How can a binder cover an aromatic ring while accommodating the lysines, arginines and aspartates around it? That is the problem posed by a loop-rich site on a toxin C-terminal domain-containing protein from Eubacteriales, approached here with a nanobody. All structures and outcomes are computed rather than measured, with each effect judged by comparing modelled interfaces.

Target sequence: MTKQRQIRIKYTNKEIKQVAAELGHTLTNYRTFNDQLIFTDGKNFISHDIDQHNGGFWKVAKSVKKLNSKDKRYGTFSRDLKTRIGG

Starting nanobody: QVQLVESGGGLVQAGGSLRLSCAASGRTVSTYNMGWFRQAPGKERDIVAAIEWEGGDTYYADSVKGRFTISRDNAKNTVYLQMNSLKPEDTAVYYCNARPGTYGGPVGTASWGQGTQVTVSS

Here is the predicted structure of the unmutated complex.
Amino acid sequence: MTKQRQIRIKYTNKEIKQVAAELGHTLTNYRTFNDQLIFTDGKNFISHDIDQHNGGFWKVAKSVKKLNSKDKRYGTFSRDLKTRIGG
Amino acid sequence: QVQLVESGGGLVQAGGSLRLSCAASGRTVSTYNMGWFRQAPGKERDIVAAIEWEGGDTYYADSVKGRFTISRDNAKNTVYLQMNSLKPEDTAVYYCNARPGTYGGPVGTASWGQGTQVTVSS
Repeated sequence: MTKQRQIRIKYTNKEIKQVAAELGHTLTNYRTFNDQLIFTDGKNFISHDIDQHNGGFWKVAKSVKKLNSKDKRYGTFSRDLKTRIGG
Repeated sequence: QVQLVESGGGLVQAGGSLRLSCAASGRTVSTYNMGWFRQAPGKERDIVAAIEWEGGDTYYADSVKGRFTISRDNAKNTVYLQMNSLKPEDTAVYYCNARPGTYGGPVGTASWGQGTQVTVSS
């Protein structure tokens, strides 16, 4: 009986830029309060969620300001942005 | 524009506590996202903790969660890092950082302090 530990994958900024580009999001000039890159598709803003264990890839919000606030953003989302994982 | 000076570092035994201070001048901290970073010899500078300027949301690296607390005292224009249950792995130079908090603030205008050494002995 093998116990499988959840492994947090650390992504580089280069890798995160590539994932964002595949989703039609471009890099902005702003960073989150915890120093993460922020991308936009013109409607929403996203940043990689370094605080989650394999379940949440993106934080998503209507604005850079709202992205920095847990109670004002849309939540956290899967890598492909199709599934809301949490708040 | 904002100047930051860290203090409170020193030598402490494992399991001990320290409180770091980041005194700001030139601007109030109340409009900045504030963070603590650390750099050990031969390693990159890593984020340790951050506090969001308006709502006060906090972030902690996994390695320090439950042990470190970031806080802000606007009256003293100072940000703190309370460090409890210190481990030898926490040994590093600790830097305070300030980035404008308002929407539309310029990227790359982050201010850094010169750092304070924390050494945790076994």

Numbering runs sequentially along each chain rather than following an antibody scheme. Substitutions are always in the binder, and each candidate is compared with the parent sequence, the best design so far.

What is the predicted verdict on Tyr59Val, Arg99Lys and Tyr103Phe? Detrimental. In the parent, Tyr59 in CDR2 lies against target Phe33, Asn34 and Ile50, while in CDR3 Arg99 pairs with target Asp35 and Tyr103 meets target Val64. Valine may cover too little surface, but the candidate has no reliable pose and the effects cannot be separated.

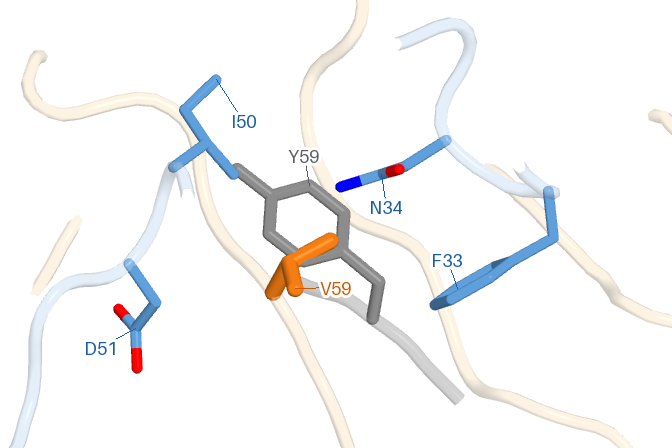
Tyr59Val beside target Phe33, Asn34, Ile50 and Asp51, with the old side chain gray, the new one orange and the target's residues blue. These views use one predicted model apiece and draw its polar contacts as dashes; the text counts only contacts that most of the models share.

Would the Glu54Asp variant be a stronger or a weaker candidate for binding the target? Weaker, the prediction suggests. Glu54 in CDR2 forms a salt bridge with target Lys65. Aspartate keeps the charge but is one carbon shorter, so it may fall short in this setting; its placement remains uncertain.

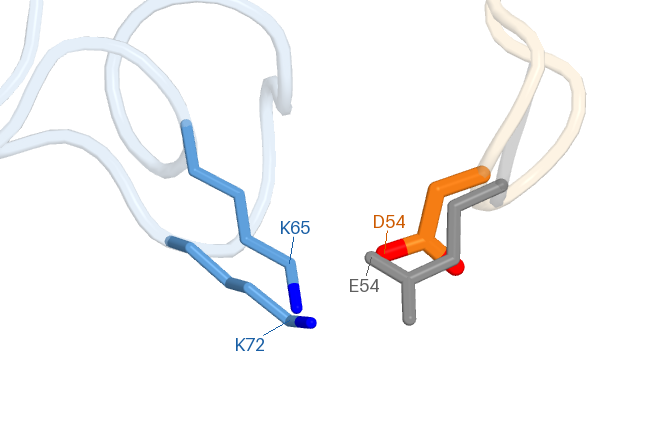
Glu54Asp, overlaid on the parent's pose, with target Lys65 and Lys72.

Do Glu52Asn, Glu54Asp and Tyr59Trp make this a better binder? Yes, they are predicted to. Like the glutamate before it, Asn52 contacts target Phe33, and it adds a hydrogen bond to the target's Asn68 backbone. Asp54 trades target Lys65 for a salt bridge with Lys72 and a hydrogen bond to Ser69. Trp59 keeps tyrosine's packing and hydrogen-bonds to target Asp51.

Since Asp54 alone does harm, its value appears to depend on its neighbours. All three substitutions enter the parent sequence.

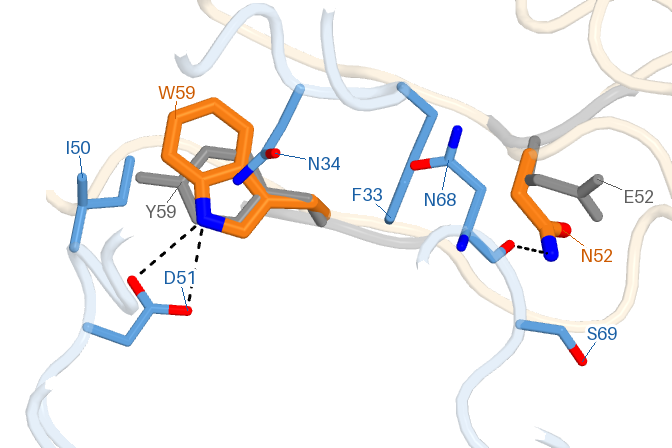
Tyr59Trp and Glu52Asn among target Phe33, Asn34, Ile50, Asp51, Asn68 and Ser69.

What is the computed verdict on Asp54Gly, Asp57Glu and Arg99Ser? Strongly detrimental. Glycine cannot reproduce Asp54's salt bridge with target Lys72, nor serine Arg99's with target Asp35. Position 57, in CDR2 against target Phe33 and Lys70, keeps its charge. The missing charge pairs are a plausible cause, though no dependable pose emerges.

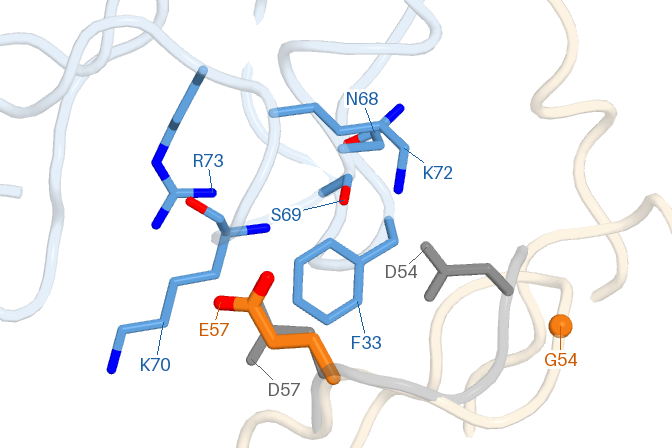
Asp57Glu and Asp54Gly, overlaid on the parent's pose, near target Phe33, Lys70, Lys72 and Arg73.

Would a variant with Asn33Val, Asp57Leu and Gly105Asp be expected to bind more strongly or more weakly? More weakly. Binder Asn33 in CDR1 and Asp57 both rest on target Phe33, while Gly105 in CDR3 grazes target Tyr30. Greasier side chains might seem to suit the ring, but leucine also removes an acid beside target Lys70. With the docking unresolved, the cause stays open.

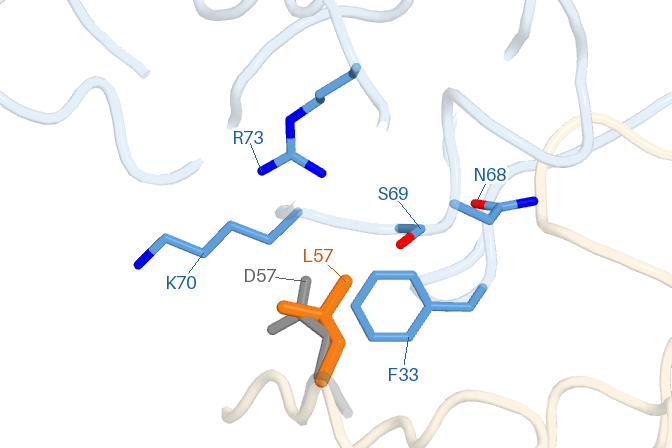
Asp57Leu, overlaid on the parent's pose, near target Phe33, Lys70 and Arg73.

Do Ala50Asn, Asn52Glu and Gly105Asp improve predicted binding? No, they make it much worse. Ala50 in CDR2 fits against target Phe33 and Asn34, where a larger polar group may not find room. Restoring Glu52 probably forfeits the bond to the target's Asn68 backbone, and Asp105 adds charge near target Tyr30. No convincing pose is available to check these ideas.

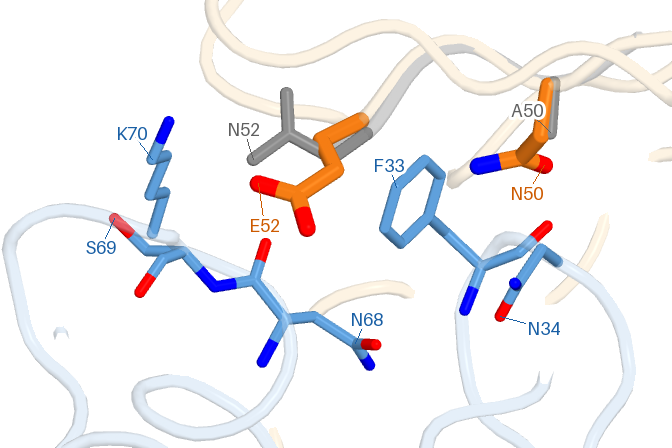
Asn52Glu and Ala50Asn, overlaid on the parent's pose, near target Phe33, Asn34 and Asn68.

And the modelled verdict on Asn52Thr, Asp57Glu and Val107Leu? Neutral. Thr52 stays on target Phe33 but loses the hydrogen bond to Asn68. Glu57 gains one to the target's Lys70 backbone, and Leu107 in CDR3 packs against target Asn29, which valine only brushes. Gains and losses may cancel, and the parent is retained.

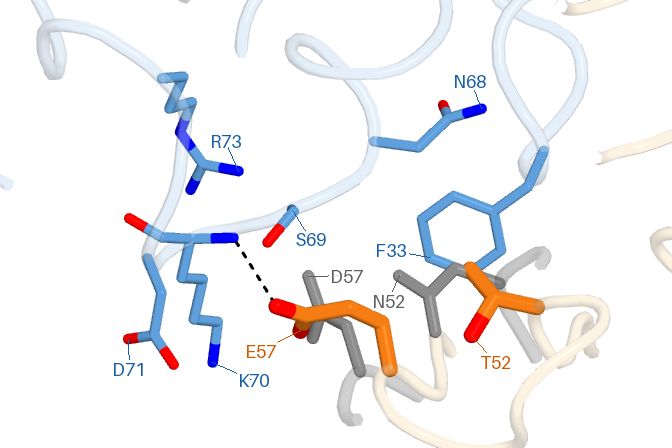
Asp57Glu and Asn52Thr near target Phe33, Asn68, Ser69 and Lys70.

Would the Asn52Phe variant be a stronger or a weaker candidate? Far weaker, by prediction, and without a settled pose. Phenylalanine could in principle stack on target Phe33, but its side chain cannot replace asparagine's hydrogen bond to the target's Asn68 backbone. Threonine also lacks that bond and is tolerated in combination, so bulk is a likely part of the problem.

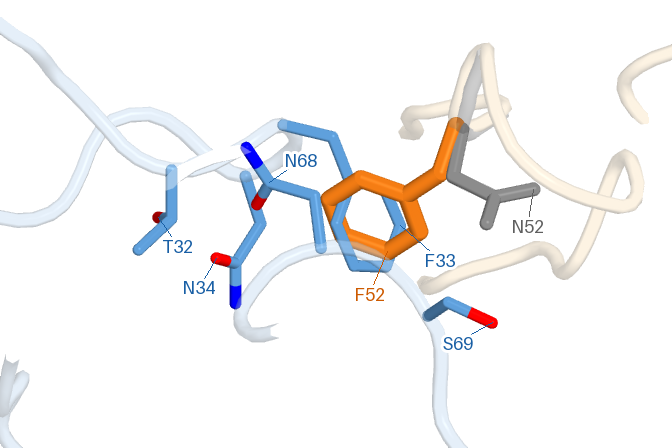
Asn52Phe, overlaid on the parent's pose, near target Phe33 and Asn68.

Does Asp57Glu alone make this a better binder? Yes, a much better one in the model. Glutamate keeps the packing on target Phe33 and Lys70, and adds a hydrogen bond to the Lys70 backbone and a salt bridge with target Arg73. The extra carbon seems to supply the necessary reach. Binder Val107 also gains a backbone hydrogen bond with target Asn29.

Accompanying substitutions presumably mask this benefit in the earlier candidates. Glu57 joins the parent sequence.

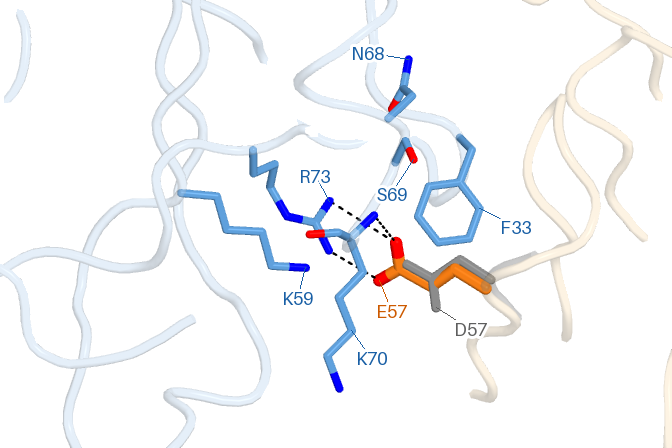
Asp57Glu near target Phe33, Lys70 and Arg73.

What verdict is predicted for Asn33Glu, Gly101His and Val107Ala? Strongly detrimental. Glu33 puts a charge where asparagine meets target Phe33, His101 adds bulk where CDR3 skims target Lys65, and Ala107 trims a side chain resting on target Arg31. Any of these could matter, and the modelled complex is too uncertain to say which.

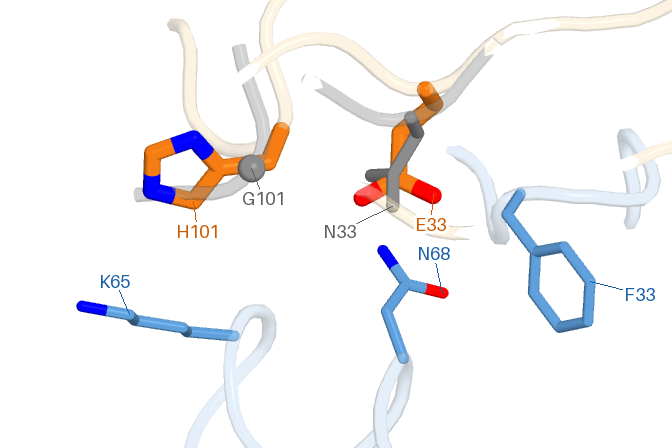
Asn33Glu and Gly101His with target Phe33, Lys65 and Asn68.

Would Asn33Gln, Asp54Ser and Gly104Thr give a stronger or a weaker candidate? A much weaker one, it is predicted, with no trustworthy pose. Glutamine lengthens the side chain facing target Phe33, and serine removes the charge paired with target Lys72. Threonine may also restrict CDR3 where Gly104 lightly touches target Tyr30 and Val64.

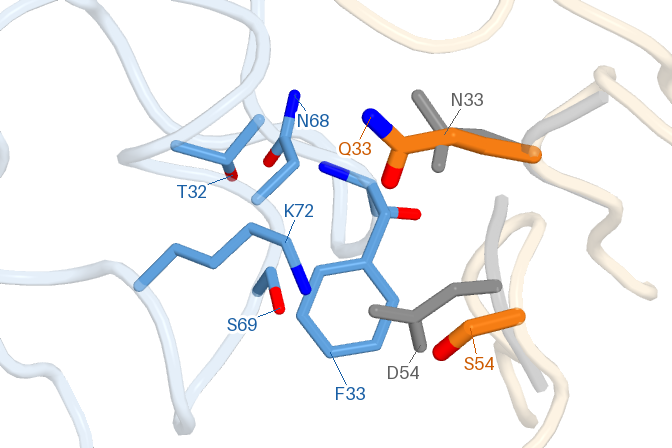
Asn33Gln and Asp54Ser, overlaid on the parent's pose, near target Phe33, Ser69 and Lys72.

Do Arg99Trp, Gly104Phe and Gly105Tyr improve the expected binding? No, they worsen it greatly. In this parent, Arg99 hydrogen-bonds to the target's Thr32 backbone, and both glycines make glancing contact around target Tyr30. Three large rings may crowd or reshape CDR3, although the model cannot place this candidate securely.

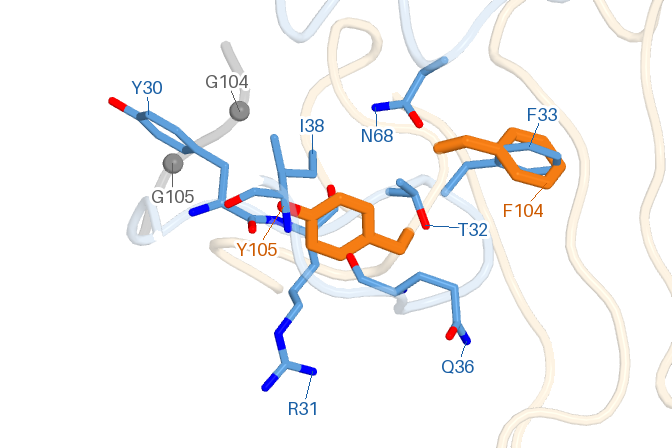
Gly105Tyr and Gly104Phe, overlaid on the parent's pose, near target Tyr30, Arg31, Thr32 and Phe33.

The computed verdict on Asn52Asp, Glu57Phe and Gly101Arg? Strongly detrimental. Asp52 lacks the amide that can donate a hydrogen bond to the target's Asn68 backbone, Phe57 cannot form a salt bridge with target Arg73, and Arg101 brings like charge toward target Lys65. These explanations are tentative because the binding position is unresolved.

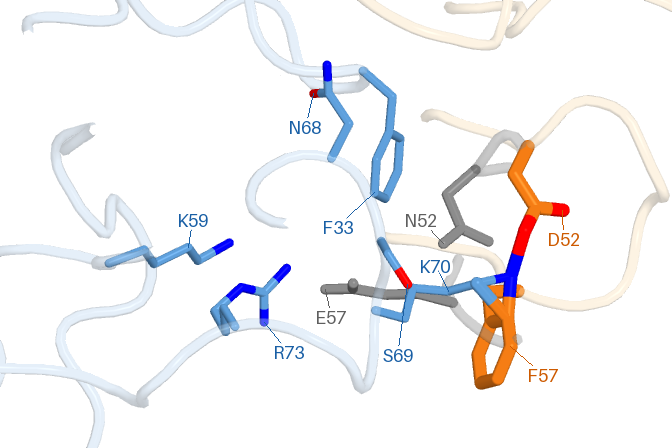
Glu57Phe and Asn52Asp near target Phe33, Asn68, Lys70 and Arg73.

Would a variant with Ile51Tyr, Asn52His and Tyr103Phe be predicted to bind more strongly or more weakly? Much more weakly. His52 preserves the contact with target Phe33 and the bond to Asn68, while positions 51 and 103 remain marginal. However, binder Trp53 loses its packing on target Lys65 and Asn68 and its bond to the Lys65 backbone. Larger neighbours in CDR2 may dislodge it.

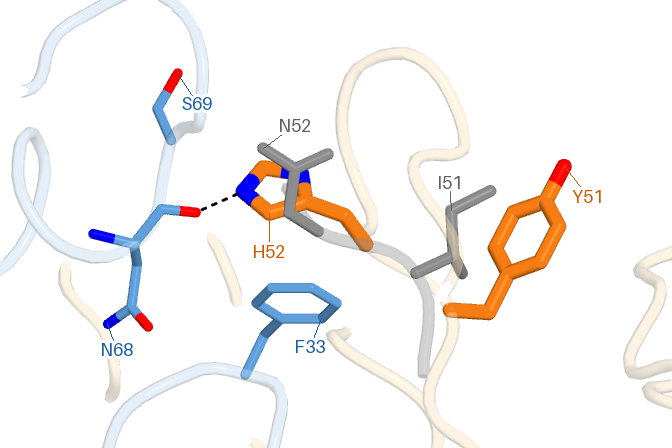
Asn52His and Ile51Tyr with target Phe33, Asn68 and Ser69.

Do Pro100Asp, Thr102Asp and Ala110Ser in CDR3 make this a better binder? Yes, according to the prediction. Thr102 scarcely meets target Lys65, whereas Asp102 forms a salt bridge with it. Positions 100 and 110 make no lasting target contact before or after, and binder Val107 loses its backbone bond to target Asn29. The new charge pair is a plausible explanation, but it is not tested alone. All three substitutions are carried forward.

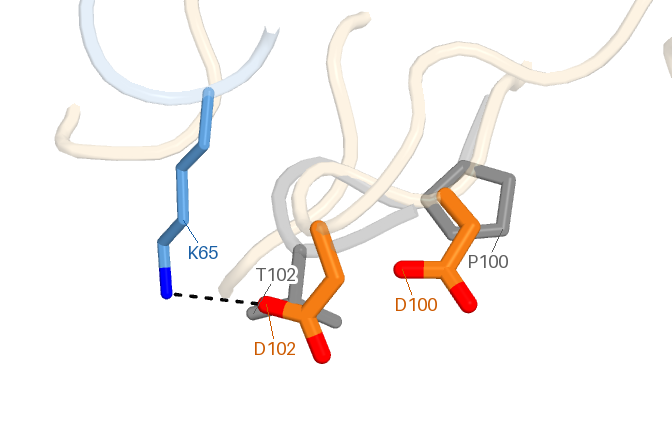
Thr102Asp and Pro100Asp with target Lys65.

What is the predicted verdict on Tyr103His, Pro106Lys and Val107Leu? Neutral. Position 103 still only grazes target Tyr30, and Lys106 packs on that ring where proline meets target Asn29. Leu107 keeps the contact with target Arg31 and restores the backbone bond to Asn29. This edge of the interface seems tolerant, and the parent stands.

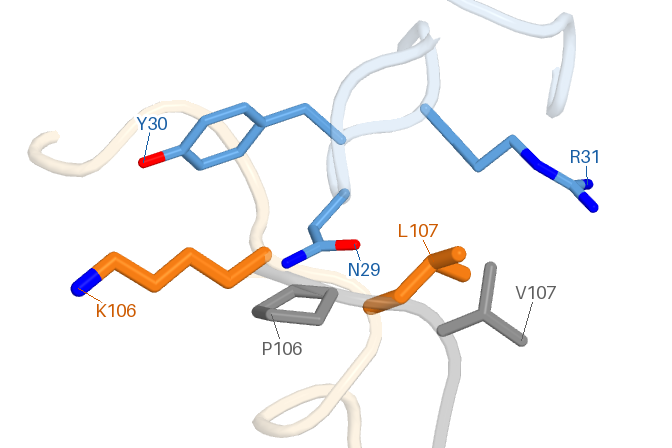
Pro106Lys and Val107Leu beside target Asn29, Tyr30 and Arg31.

Would Trp53Ser, Glu57Arg and Pro106Leu give a stronger or a weaker candidate? A far weaker one in the model. Trp53 packs against target Lys65, Asn68, Ser69 and Lys72 and hydrogen-bonds to the backbone there; serine holds none of these contacts. Arg57 bonds to the target's Asn68 backbone but gives up Lys70 and Arg73, consistent with charge repulsion.

The pose shifts, and binder Asn52 and Asp54 lose their hydrogen bonds. Added CDR3 contacts, including Leu106 against target Tyr30, apparently cannot compensate.

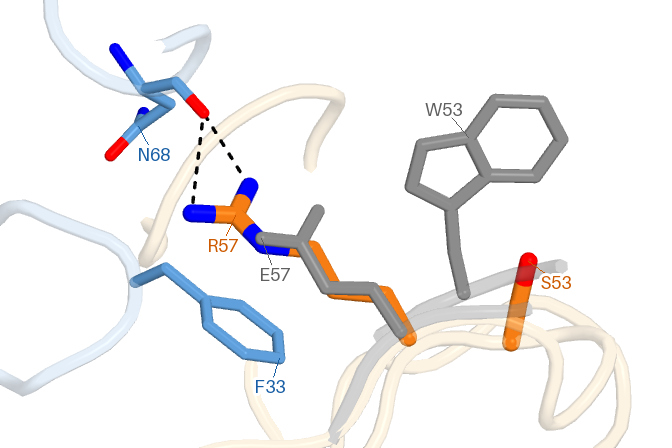
Glu57Arg and Trp53Ser with target Phe33 and Asn68, the old binder overlaid on the new pose.

The best design overall carries Glu52Asn, Glu54Asp, Asp57Glu, Tyr59Trp, Pro100Asp, Thr102Asp and Ala110Ser. It is predicted to bind far better than the starting nanobody, with a confidently modelled interface.

Final sequence: QVQLVESGGGLVQAGGSLRLSCAASGRTVSTYNMGWFRQAPGKERDIVAAINWDGGETWYADSVKGRFTISRDNAKNTVYLQMNSLKPEDTAVYYCNARDGDYGGPVGTSSWGQGTQVTVSS

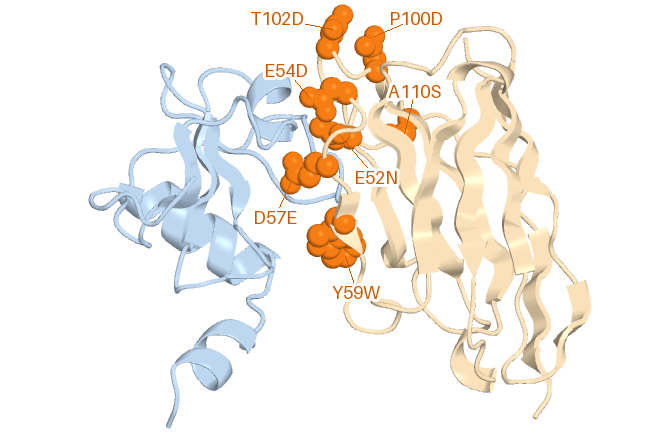
The whole final complex, with the target pale blue, the binder pale orange and side chains that differ from the start as orange spheres.

What does this target want from a binder? The predictions favor an interface centred on CDR2. Target Phe33 is enclosed by compact binder residues, Asn33, Ala50 and Asn52, together with Glu57 and the broad ring of Trp59. Position 52 appears to suit a small, neutral hydrogen-bond donor, and position 53 a tryptophan lying across the target's Lys65 to Lys72 stretch.

Around this core, the predictions favor charges with suitable reach: Glu57 for target Arg73, which has the clearest support, Asp54 for Lys72 when accompanied by Asn52 and Trp59, Asp102 for Lys65, and Arg99 for Asp35. They disfavor a bulky ring at position 52. Less certainly, because these substitutions come in groups, they also disfavor removing those charges, shrinking Trp53 or Trp59, and replacing the CDR3 glycines at 101, 104 and 105.